# A nanobody against a replicative DNA helicase, variant by variant

We begin with a nanobody that has no settled place on its target: the prediction cannot say with confidence how it sits. The target is a protein annotated as a replicative DNA helicase from Pseudomonadota, possibly a single domain of it.

Here is the target: MKHERVVSPDLLREIRRQFRLDWAGHHGFPHWARVYRHGLYVGRAVGADLRVVELFAFLHDSQRENEYTDPEHGSRAAHYACWLRSKGRFELDAPALDLLVAACQGHSDGHQLADPTVMACWDADRLDLGRVGIRPDPRRLCTVPARDPGYLARAWRGGVAHRDRIHRMER

And here is the starting nanobody: QLQLVESGGGLVQAGGSMRLSCAASGSITGILLGWHRQAPGKQRELVAAIIDKNPLYDDSVKGRFTISRDNTKNTVYLQMNSLKVEDTAVYYCARLEVRGYKLYEYWGQGTQVTVSS

Folding the sequences together gives this model.
């Protein structure tokens, strides 16, 4: 099933205007773009709400204050999503917004069981751990599609390539 | 059970300033606090919010209003400068809290702000 985009260029510009870190850094837009692609892969396979998957990808780290320990950034992202919805920057009904909120709030807590949409979001993020030098561990993923060894290898390479790009730019 | 009490409203001349306060009965750390307003004949609108340290503003008030918080007093403030007649509204404090996959909203009773020309 084709997924129609819910994150507009205007929404991305609004997110960028308030984003406090390097837009191309470890937790910035290139990471979000890969999370979206992983989210489509996992989400289609498990019947996830792809609107939520897309919004999660571009919002989950949008309220980070640093590239290291930031335990409240998931909660801040969930609240930012609510602000954006209230201003009409995207459309979601209340049940879907609840899924987006849950996905954002819990995404760094190591959970492995939730609504399929939420699990797809968490796996999409965890599949990009190569960007910070961590190989995704299938035992810490939520869904069967995310544990596919061929996909894991490709996800690892994509994340590492981003990490390597960042390290070259920091020279 | 959570209570929000607004104060600081009243009458002010255009161009003037006013500060609203919203005292919460419990901790405000880690939650979204915001100010909404409802002008006569209009829908209630969210004009400013603060997520931890990150303030957010509607375009109509950006540069004139400042939201801030004092976690030790469980209070959020709205400093309103360069007030205009169109800022006349009842201002409501709101708290947005996420618990167990659900979103909860808590509202104050509102405080009237009237800007005279």
């Amino acid at each position: 099933m084709k997924h129609e985009r819910v994150v507009s260029p205007d929404l991305l510009r609004e997110i960028r205007r308030q984003f406090r870190l390097d837009w191309a850094g470890h937790h910035g837009f290139p990471h979000w773009a890969r999370v979206y692609r992983h989210g489509l892969y996992v989400g289609r396979a498990v019947g996830a709400d792809l609107r939520v998957v897309e919004l999660f990808a571009f919002l989950h780290d949008s309220q980070r204050e640093n590239e290291y320990t930031d335990p409240e950034h998931g909660s801040r992202a969930a609240h930012y999503a609510c602000w954006l919805r209230s201003k009409g920057r995207f459309e979601l009904d209340a049940p879907a917004l609840d899924l987006l909120v849950a996905a954002c709030q819990g995404h760094s807590d190591g959970h492995q069981l939730a609504d399929p949409t939420v699990m797809a979001c968490w796996d999409a993020d965890r599949l990009d751990l190569g960007r910070v030098g961590i190989r995704p561990d299938p035992r810490r993923l939520c869904t069967v599609p995310a544990r596919d060894p061929g996909y894991l290898a490709r996800a690892w390479r994509g994340g590492v390539a981003h990490r390597d790009r960042i390290h070259r730019m920091e020279r | 059970q959570l209570q929000l009490v607004e104060s600081g409203g009243g009458l002010v001349q255009a161009g003037g300033s006013m500060r609203l306060s919203c005292a919460a009965s419990g901790s405000i750390t880690g939650i979204l606090l915001g100010w909404h307003r409802q002008a006569p004949g209009k829908q209630r609108e969210l004009v400013a919010a603060i997520i931890d340290k990150n303030p957010l503003y509607d375009d109509s008030v950006k540069g004139r209003f400042t939201i801030s918080r004092d976690n030790t007093k469980n209070t959020v403030y709205l400093q309103m400068n360069s007030l205009k007649v169109e800022d006349t509204a009842v201002y409501y404090c709101a708290r947005l809290e996420v618990r167990g996959y659900k979103l909860y909203e808590y509202w104050g009773q509102g405080t009237q702000v009237t800007v005279s020309s």

Every structure and binding effect we discuss is computed, not measured in a laboratory. Residues are numbered sequentially along each chain, without an antibody numbering scheme. Each variant is built from, and compared with, the best design so far, which we call the reference.

## 1. I51Y and L56Y

According to the prediction, I51Y and L56Y together make the binder worse at holding the target. Both put a large aromatic ring in place of an aliphatic side chain in CDR2. Bulk may be the trouble, but neither design has a reliable pose to check. We keep the start.

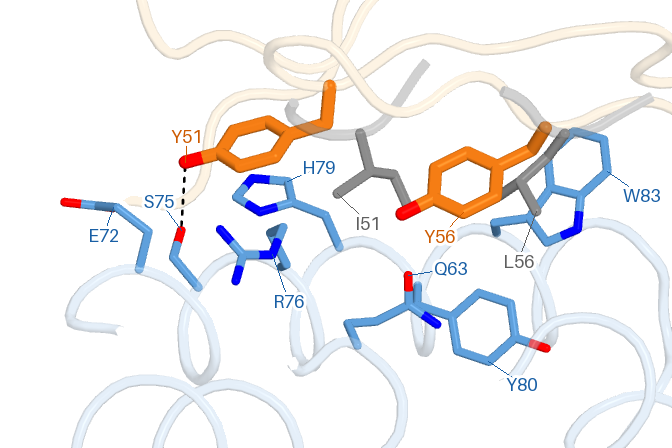
I51Y and L56Y near target Arg76, His79, Tyr80 and Trp83, with old side chains gray, new ones orange and target residues blue. These views use one predicted model apiece and draw its polar contacts as dashes; only those that persist from model to model count as bonds in the text.

## 2. L56I and L96E

Introducing L56I and L96E lowers the binder's predicted affinity. The CDR2 edit merely moves a branch point, while the CDR3 edit replaces a hydrophobic leucine with a charged glutamate. We cannot separate their effects, and neither is kept.

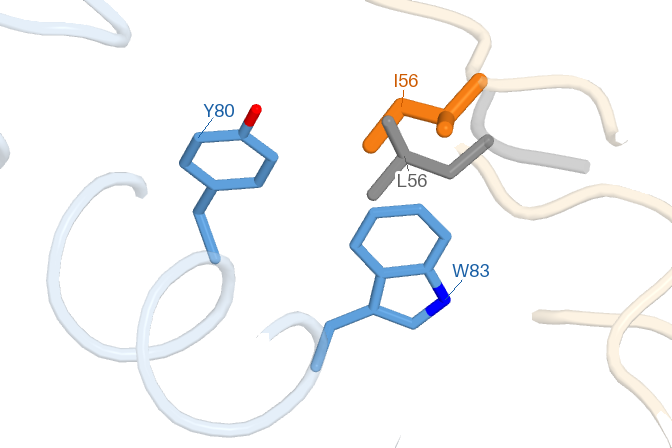
The L56I edit beside target Tyr80 and Trp83.

## 3. G30S and L56A

When G30S and L56A enter the reference, computed binding declines. Serine restricts a flexible glycine position in CDR1, and alanine removes most of a hydrophobic side chain in CDR2. We have no dependable contacts to tell us which matters, and the reference stands.

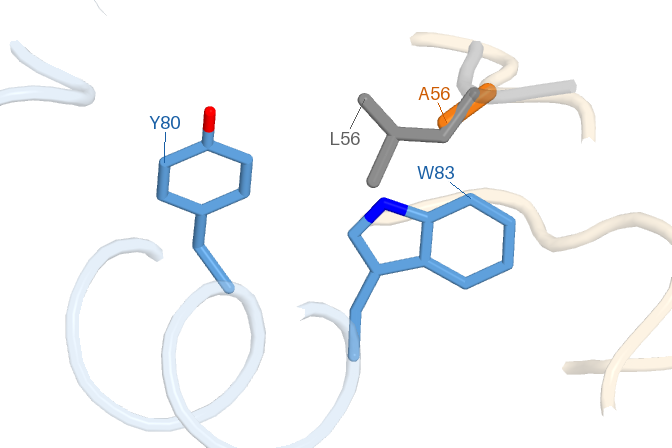
The L56A edit, with target Tyr80 and Trp83.

## 4. Y57L and D58Q

With Y57L and D58Q, the modelled binder appears to bind less tightly. CDR2 gives up an aromatic ring and a negative charge at once. Either loss could be responsible, since the placement remains uncertain. We leave both edits behind.

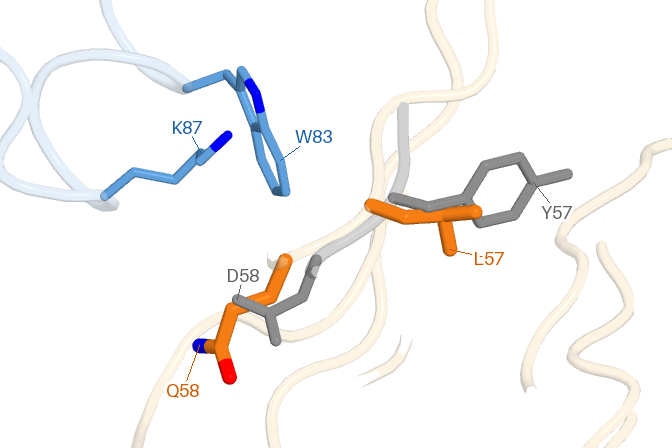
Y57L and D58Q alongside target Trp83 and Lys87.

## 5. Y101L

After Y101L, the binder is predicted to hold on about as tightly as the reference does. This CDR3 position loses its ring and hydroxyl but stays hydrophobic. In a binder without a settled pose, that tells us little about what the tyrosine can do. It stays in place.

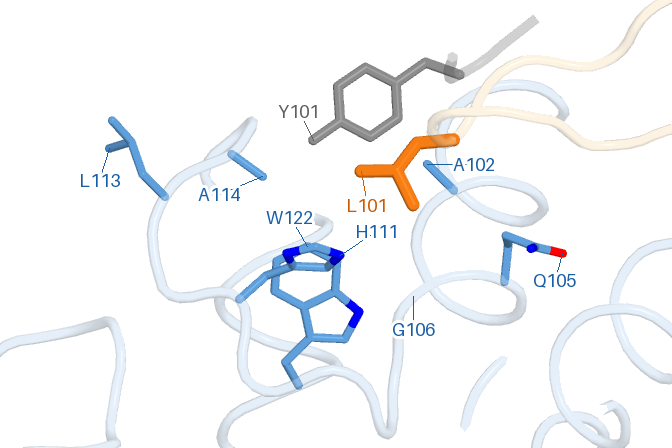
Y101L among target residues including Ala102, Gln105, Gly106 and His111.

## 6. L96H

According to the prediction, L96H weakens the binder's hold. Here CDR3 position 96 changes alone, to a polar ring. Together with the variant containing L96E, this suggests a preference for a hydrophobic side chain, though we have no trustworthy contacts to confirm it. We keep leucine.

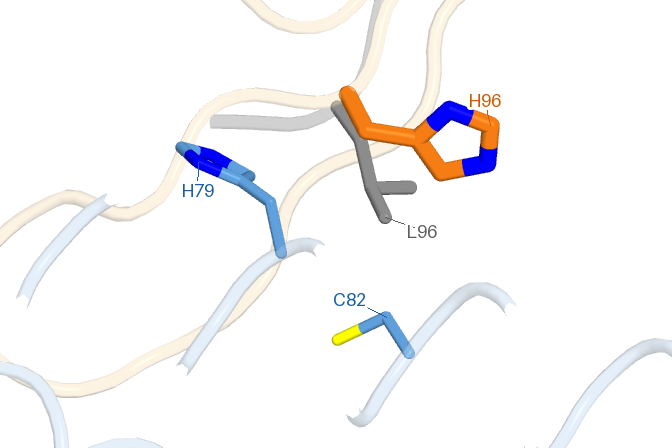
L96H next to target His79 and Cys82.

## 7. I31A

Introducing I31A greatly raises predicted affinity, and for the first time the nanobody takes up a confident pose. Yet its new Ala31, in CDR1, only grazes target His79, so direct contact hardly explains the gain. A reasonable inference is that the larger, branched isoleucine obstructs the approach or distorts the loop. This variant becomes our reference.

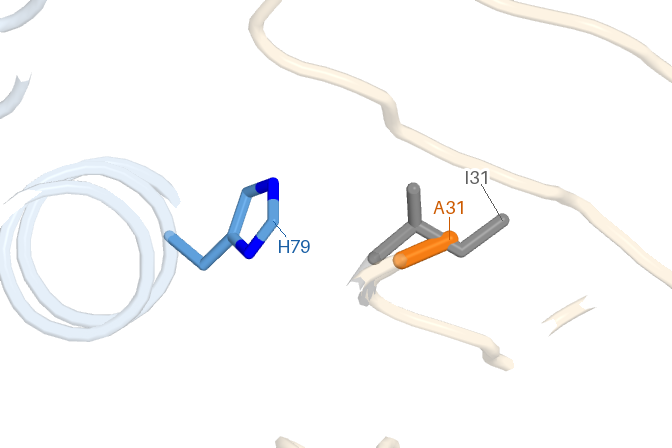
I31A beside target His79.

## 8. N54F

When N54F is introduced, computed binding holds steady. In CDR2, Asn54 makes a hydrogen bond to target Arg20. Phenylalanine gives that up and lies against target Arg20, Glu65 and Arg76, while binder Lys53 gains a salt bridge to that glutamate. The gains and the loss seem to cancel, and we retain asparagine.

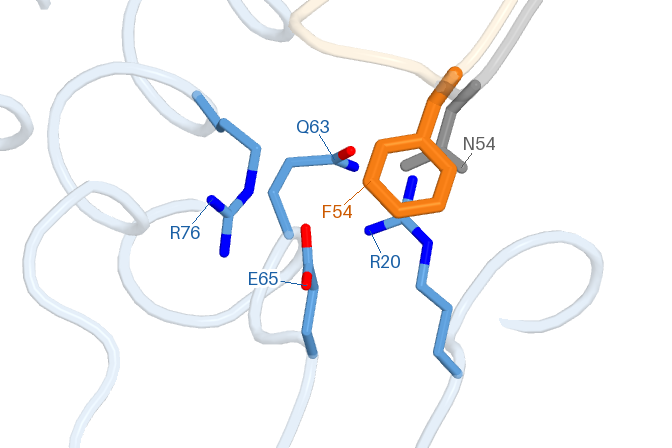
N54F with target Arg20, Gln63, Glu65 and Arg76.

## 9. I51S

With I51S, the binder is expected to bind far less tightly. In the reference, Ile51 of CDR2 nestles against Arg76, His79 and Tyr80 on a target helix. Serine is small and polar, and the variant can no longer be placed reliably. Losing that nonpolar packing is the likely cause, so isoleucine stays.

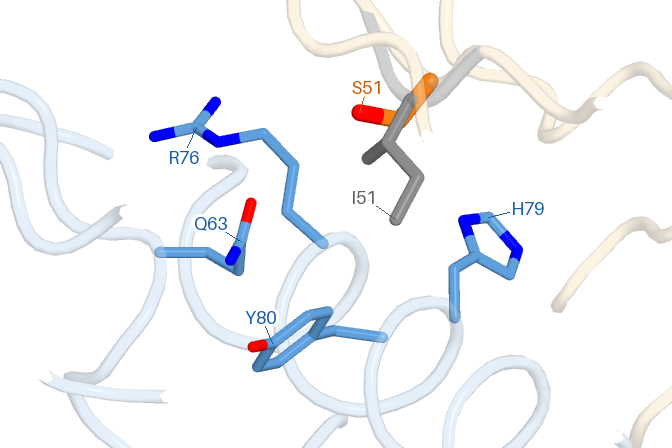
The I51S variant laid onto the reference pose, with target Gln63, Arg76, His79 and Tyr80.

## 10. Y101L

After Y101L, now made with Ala31 present, the modelled binder holds on more loosely than the reference does. Its Tyr101 rests against target Ala102, Gln105, Gly106 and His111, with a backbone hydrogen bond to Gln105 and a hydrogen bond to His111. Leucine keeps only the packing with Ala102 and Gln105, and binder Val98 also loses its backbone bond to Gln105.

Notice that this same edit is neutral in the starting design. Presumably the tyrosine pays off only once the binder is seated. We keep it.

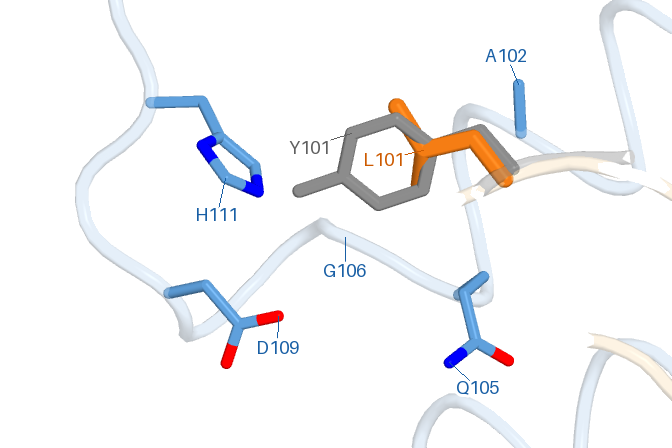
Y101L with target Ala102, Gln105, Gly106, Asp109 and His111.

## 11. R99E

According to the prediction, R99E makes the binder far worse at holding the target. Arg99 in CDR3 only brushes target Gln105, yet with glutamate the pose becomes uncertain. So light a contact does not explain the loss. Reversing the charge may alter longer-range electrostatics or the loop's shape. Arginine remains.

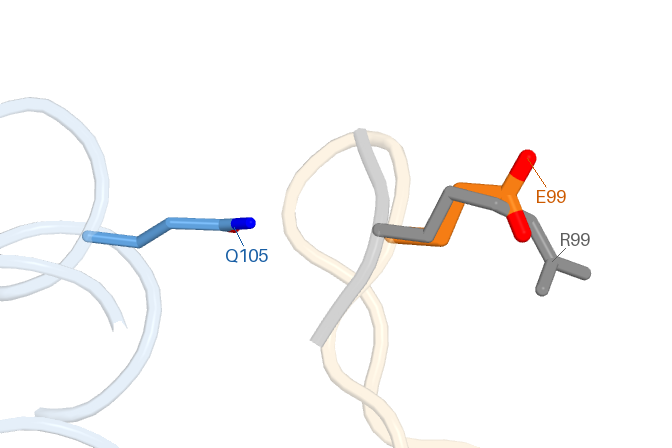
R99E near target Gln105.

## 12. D52R

Introducing D52R lowers computed affinity. Asp52 in CDR2 sits near a like charge, target Glu65. Arginine turns that into a salt bridge, and binder Asn54 gains hydrogen bonds to target Gln18 and Gln63. But the new arginine also presses against target Arg76, another positive charge. We may be trading one repulsion for another while adding bulk. The reference keeps aspartate.

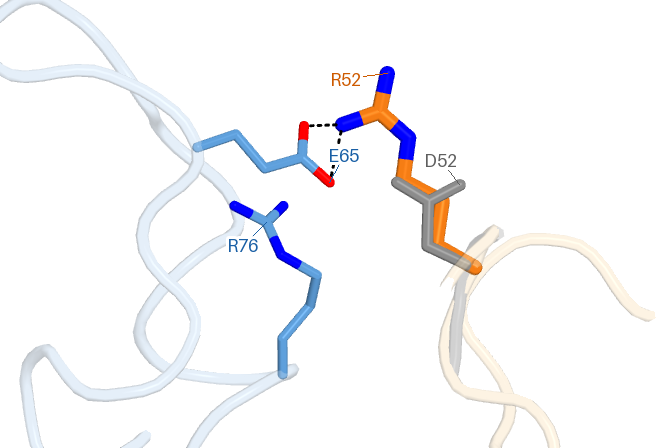
D52R with target Glu65 and Arg76.

## 13. N54K and R99E

When N54K and R99E enter together, predicted binding declines sharply. In the reference, binder Asn54 hydrogen-bonds to target Arg20 and binder Arg99 skims target Gln105; the variant has no dependable pose. R99E alone already causes a large loss, so we learn only that lysine fails to rescue it. Neither edit is kept.

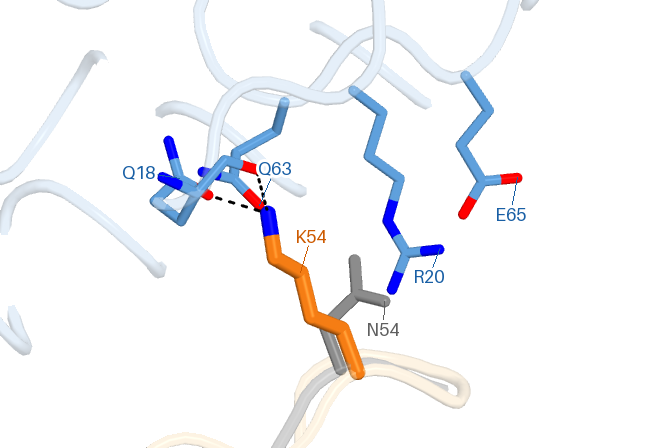
The N54K edit near target Gln18, Arg20, Gln63 and Glu65.

## 14. V98I and G100N

With V98I and G100N, both in CDR3, the modelled binder appears to bind more tightly. Ile98 preserves valine's packing against target His79, Val101 and Gln105 and its backbone hydrogen bond to Gln105, and also reaches target Ala78. Binder Gly100 lightly touches target Gln105, whereas Asn100 finds no lasting partner, and binder Tyr101 loses its packing with target His111.

Fuller packing or a changed loop shape could account for the gain, so neither edit gets the credit alone. Both go into the new reference.

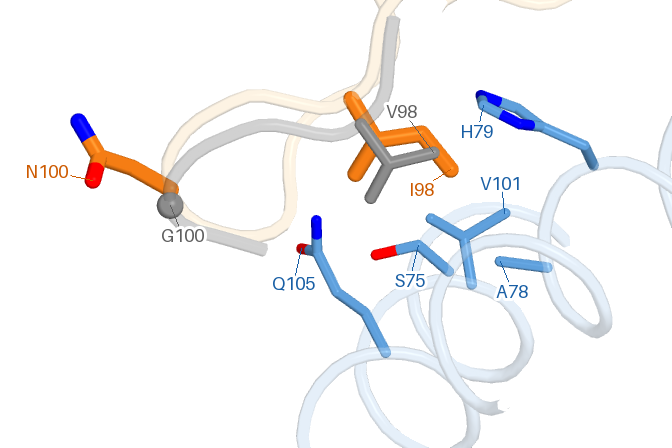
V98I and G100N with target Ser75, Ala78, His79, Val101 and Gln105.

## 15. D58S

After D58S, the binder is predicted to hold on far more loosely than the reference does. Asp58 in CDR2 lies against target Lys87 and forms a salt bridge with it. Neutral serine cannot supply that pairing, and confidence in the pose disappears. The bridge probably acts as an anchor, and we retain it.

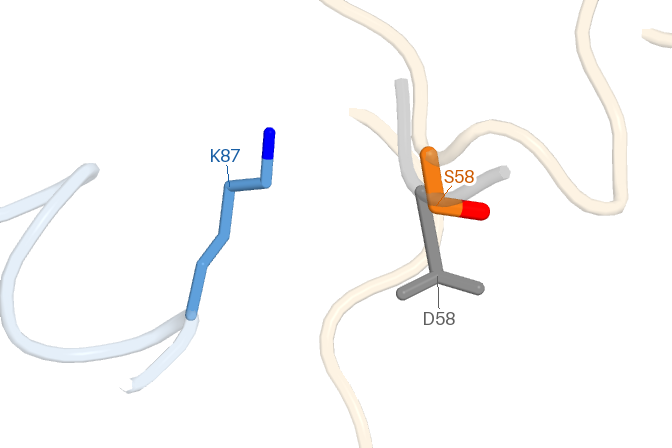
D58S beside target Lys87.

## 16. L32M

According to the prediction, L32M makes the binder far better at holding the target. Leucine and methionine both contact target His79 from this CDR1 position. What changes is in CDR3, where Leu96 gains a backbone hydrogen bond to the same histidine. Perhaps the flexible, unbranched methionine lets the loops settle more closely around it. We carry this variant forward as the reference.

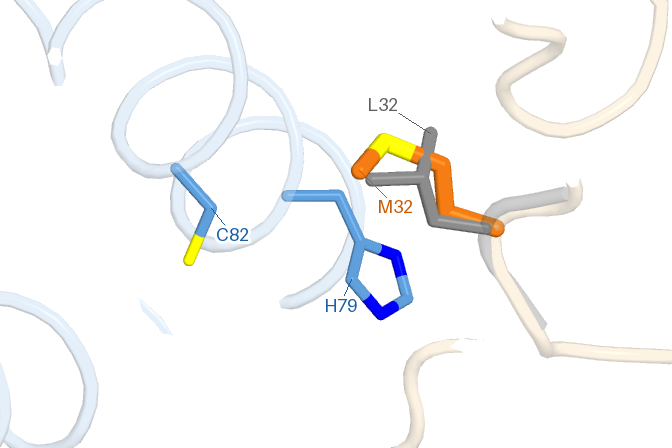
L32M with target His79 and Cys82.

## 17. A49Q and L56W

Introducing A49Q and L56W greatly lowers predicted affinity. In the reference's CDR2, Ala49 sits against target Trp83, and Leu56 against target Tyr80 and Trp83. Both replacements are larger, and the binder loses its defined placement. Crowding of this aromatic patch is plausible, although we cannot assign it to either edit. Both are dropped.

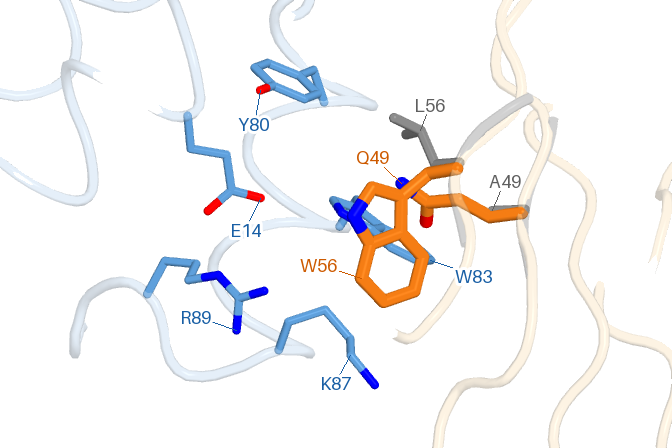
The A49Q and L56W variant laid onto the reference pose, with target residues including Tyr80, Trp83 and Lys87.

## 18. A31S and I98V

When A31S and I98V are introduced, computed binding holds steady. Binder Ser31 grazes target His79 just as alanine does. Binder Val98 matches isoleucine's contacts, this time including target Ala78, so that contact does not require isoleucine. Both positions seem to tolerate these modest changes, unless opposing effects cancel. The reference is unchanged.

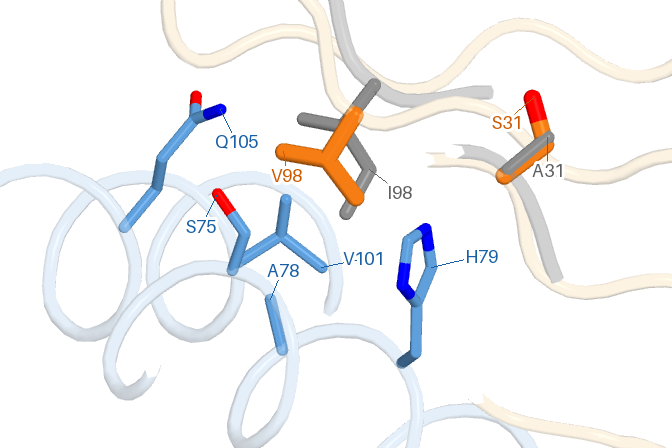
A31S and I98V with target Ser75, Ala78, His79, Val101 and Gln105.

## What this target wants

The best design overall is variant 16, which carries I31A, L32M, V98I and G100N. It has a confidently modelled interface and is predicted to bind far better than the start.

Here is its sequence: QLQLVESGGGLVQAGGSMRLSCAASGSITGAMLGWHRQAPGKQRELVAAIIDKNPLYDDSVKGRFTISRDNTKNTVYLQMNSLKVEDTAVYYCARLEIRNYKLYEYWGQGTQVTVSS

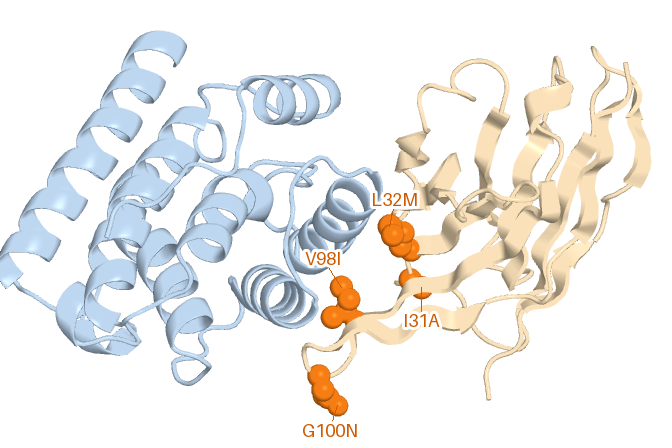
The whole final complex, with the target pale blue, the binder pale orange and side chains that differ from the start as orange spheres.

The predictions favor a binder that fits closely around target His79 and its helix. In CDR1, that means a small residue at 31 and methionine at 32. In CDR2, they favor nonpolar side chains of modest size: Ile51 against target Arg76, His79 and Tyr80, with Ala49 and Leu56 against target Trp83. Framework Leu46 joins that patch, and binder Asp58 supplies a negative charge for target Lys87.

In CDR3, they favor hydrophobic Leu96 against target His79 and Cys82, with binder Leu103 also meeting that cysteine. Isoleucine or valine at 98 packs against the target and makes a backbone bond to its Gln105. Tyrosine is preferred to leucine at binder position 101 once the pose is established, although in the final design it contacts only target Ala102.

The predictions argue against isoleucine at binder position 31, serine at 51 or 58, polar replacements at 96, glutamate at 99, and enlarging 49 and 56 together. They also caution us against judging an edit by its new contacts: Phe54 and Arg52 each bring the binder a salt bridge, yet neither improves predicted binding.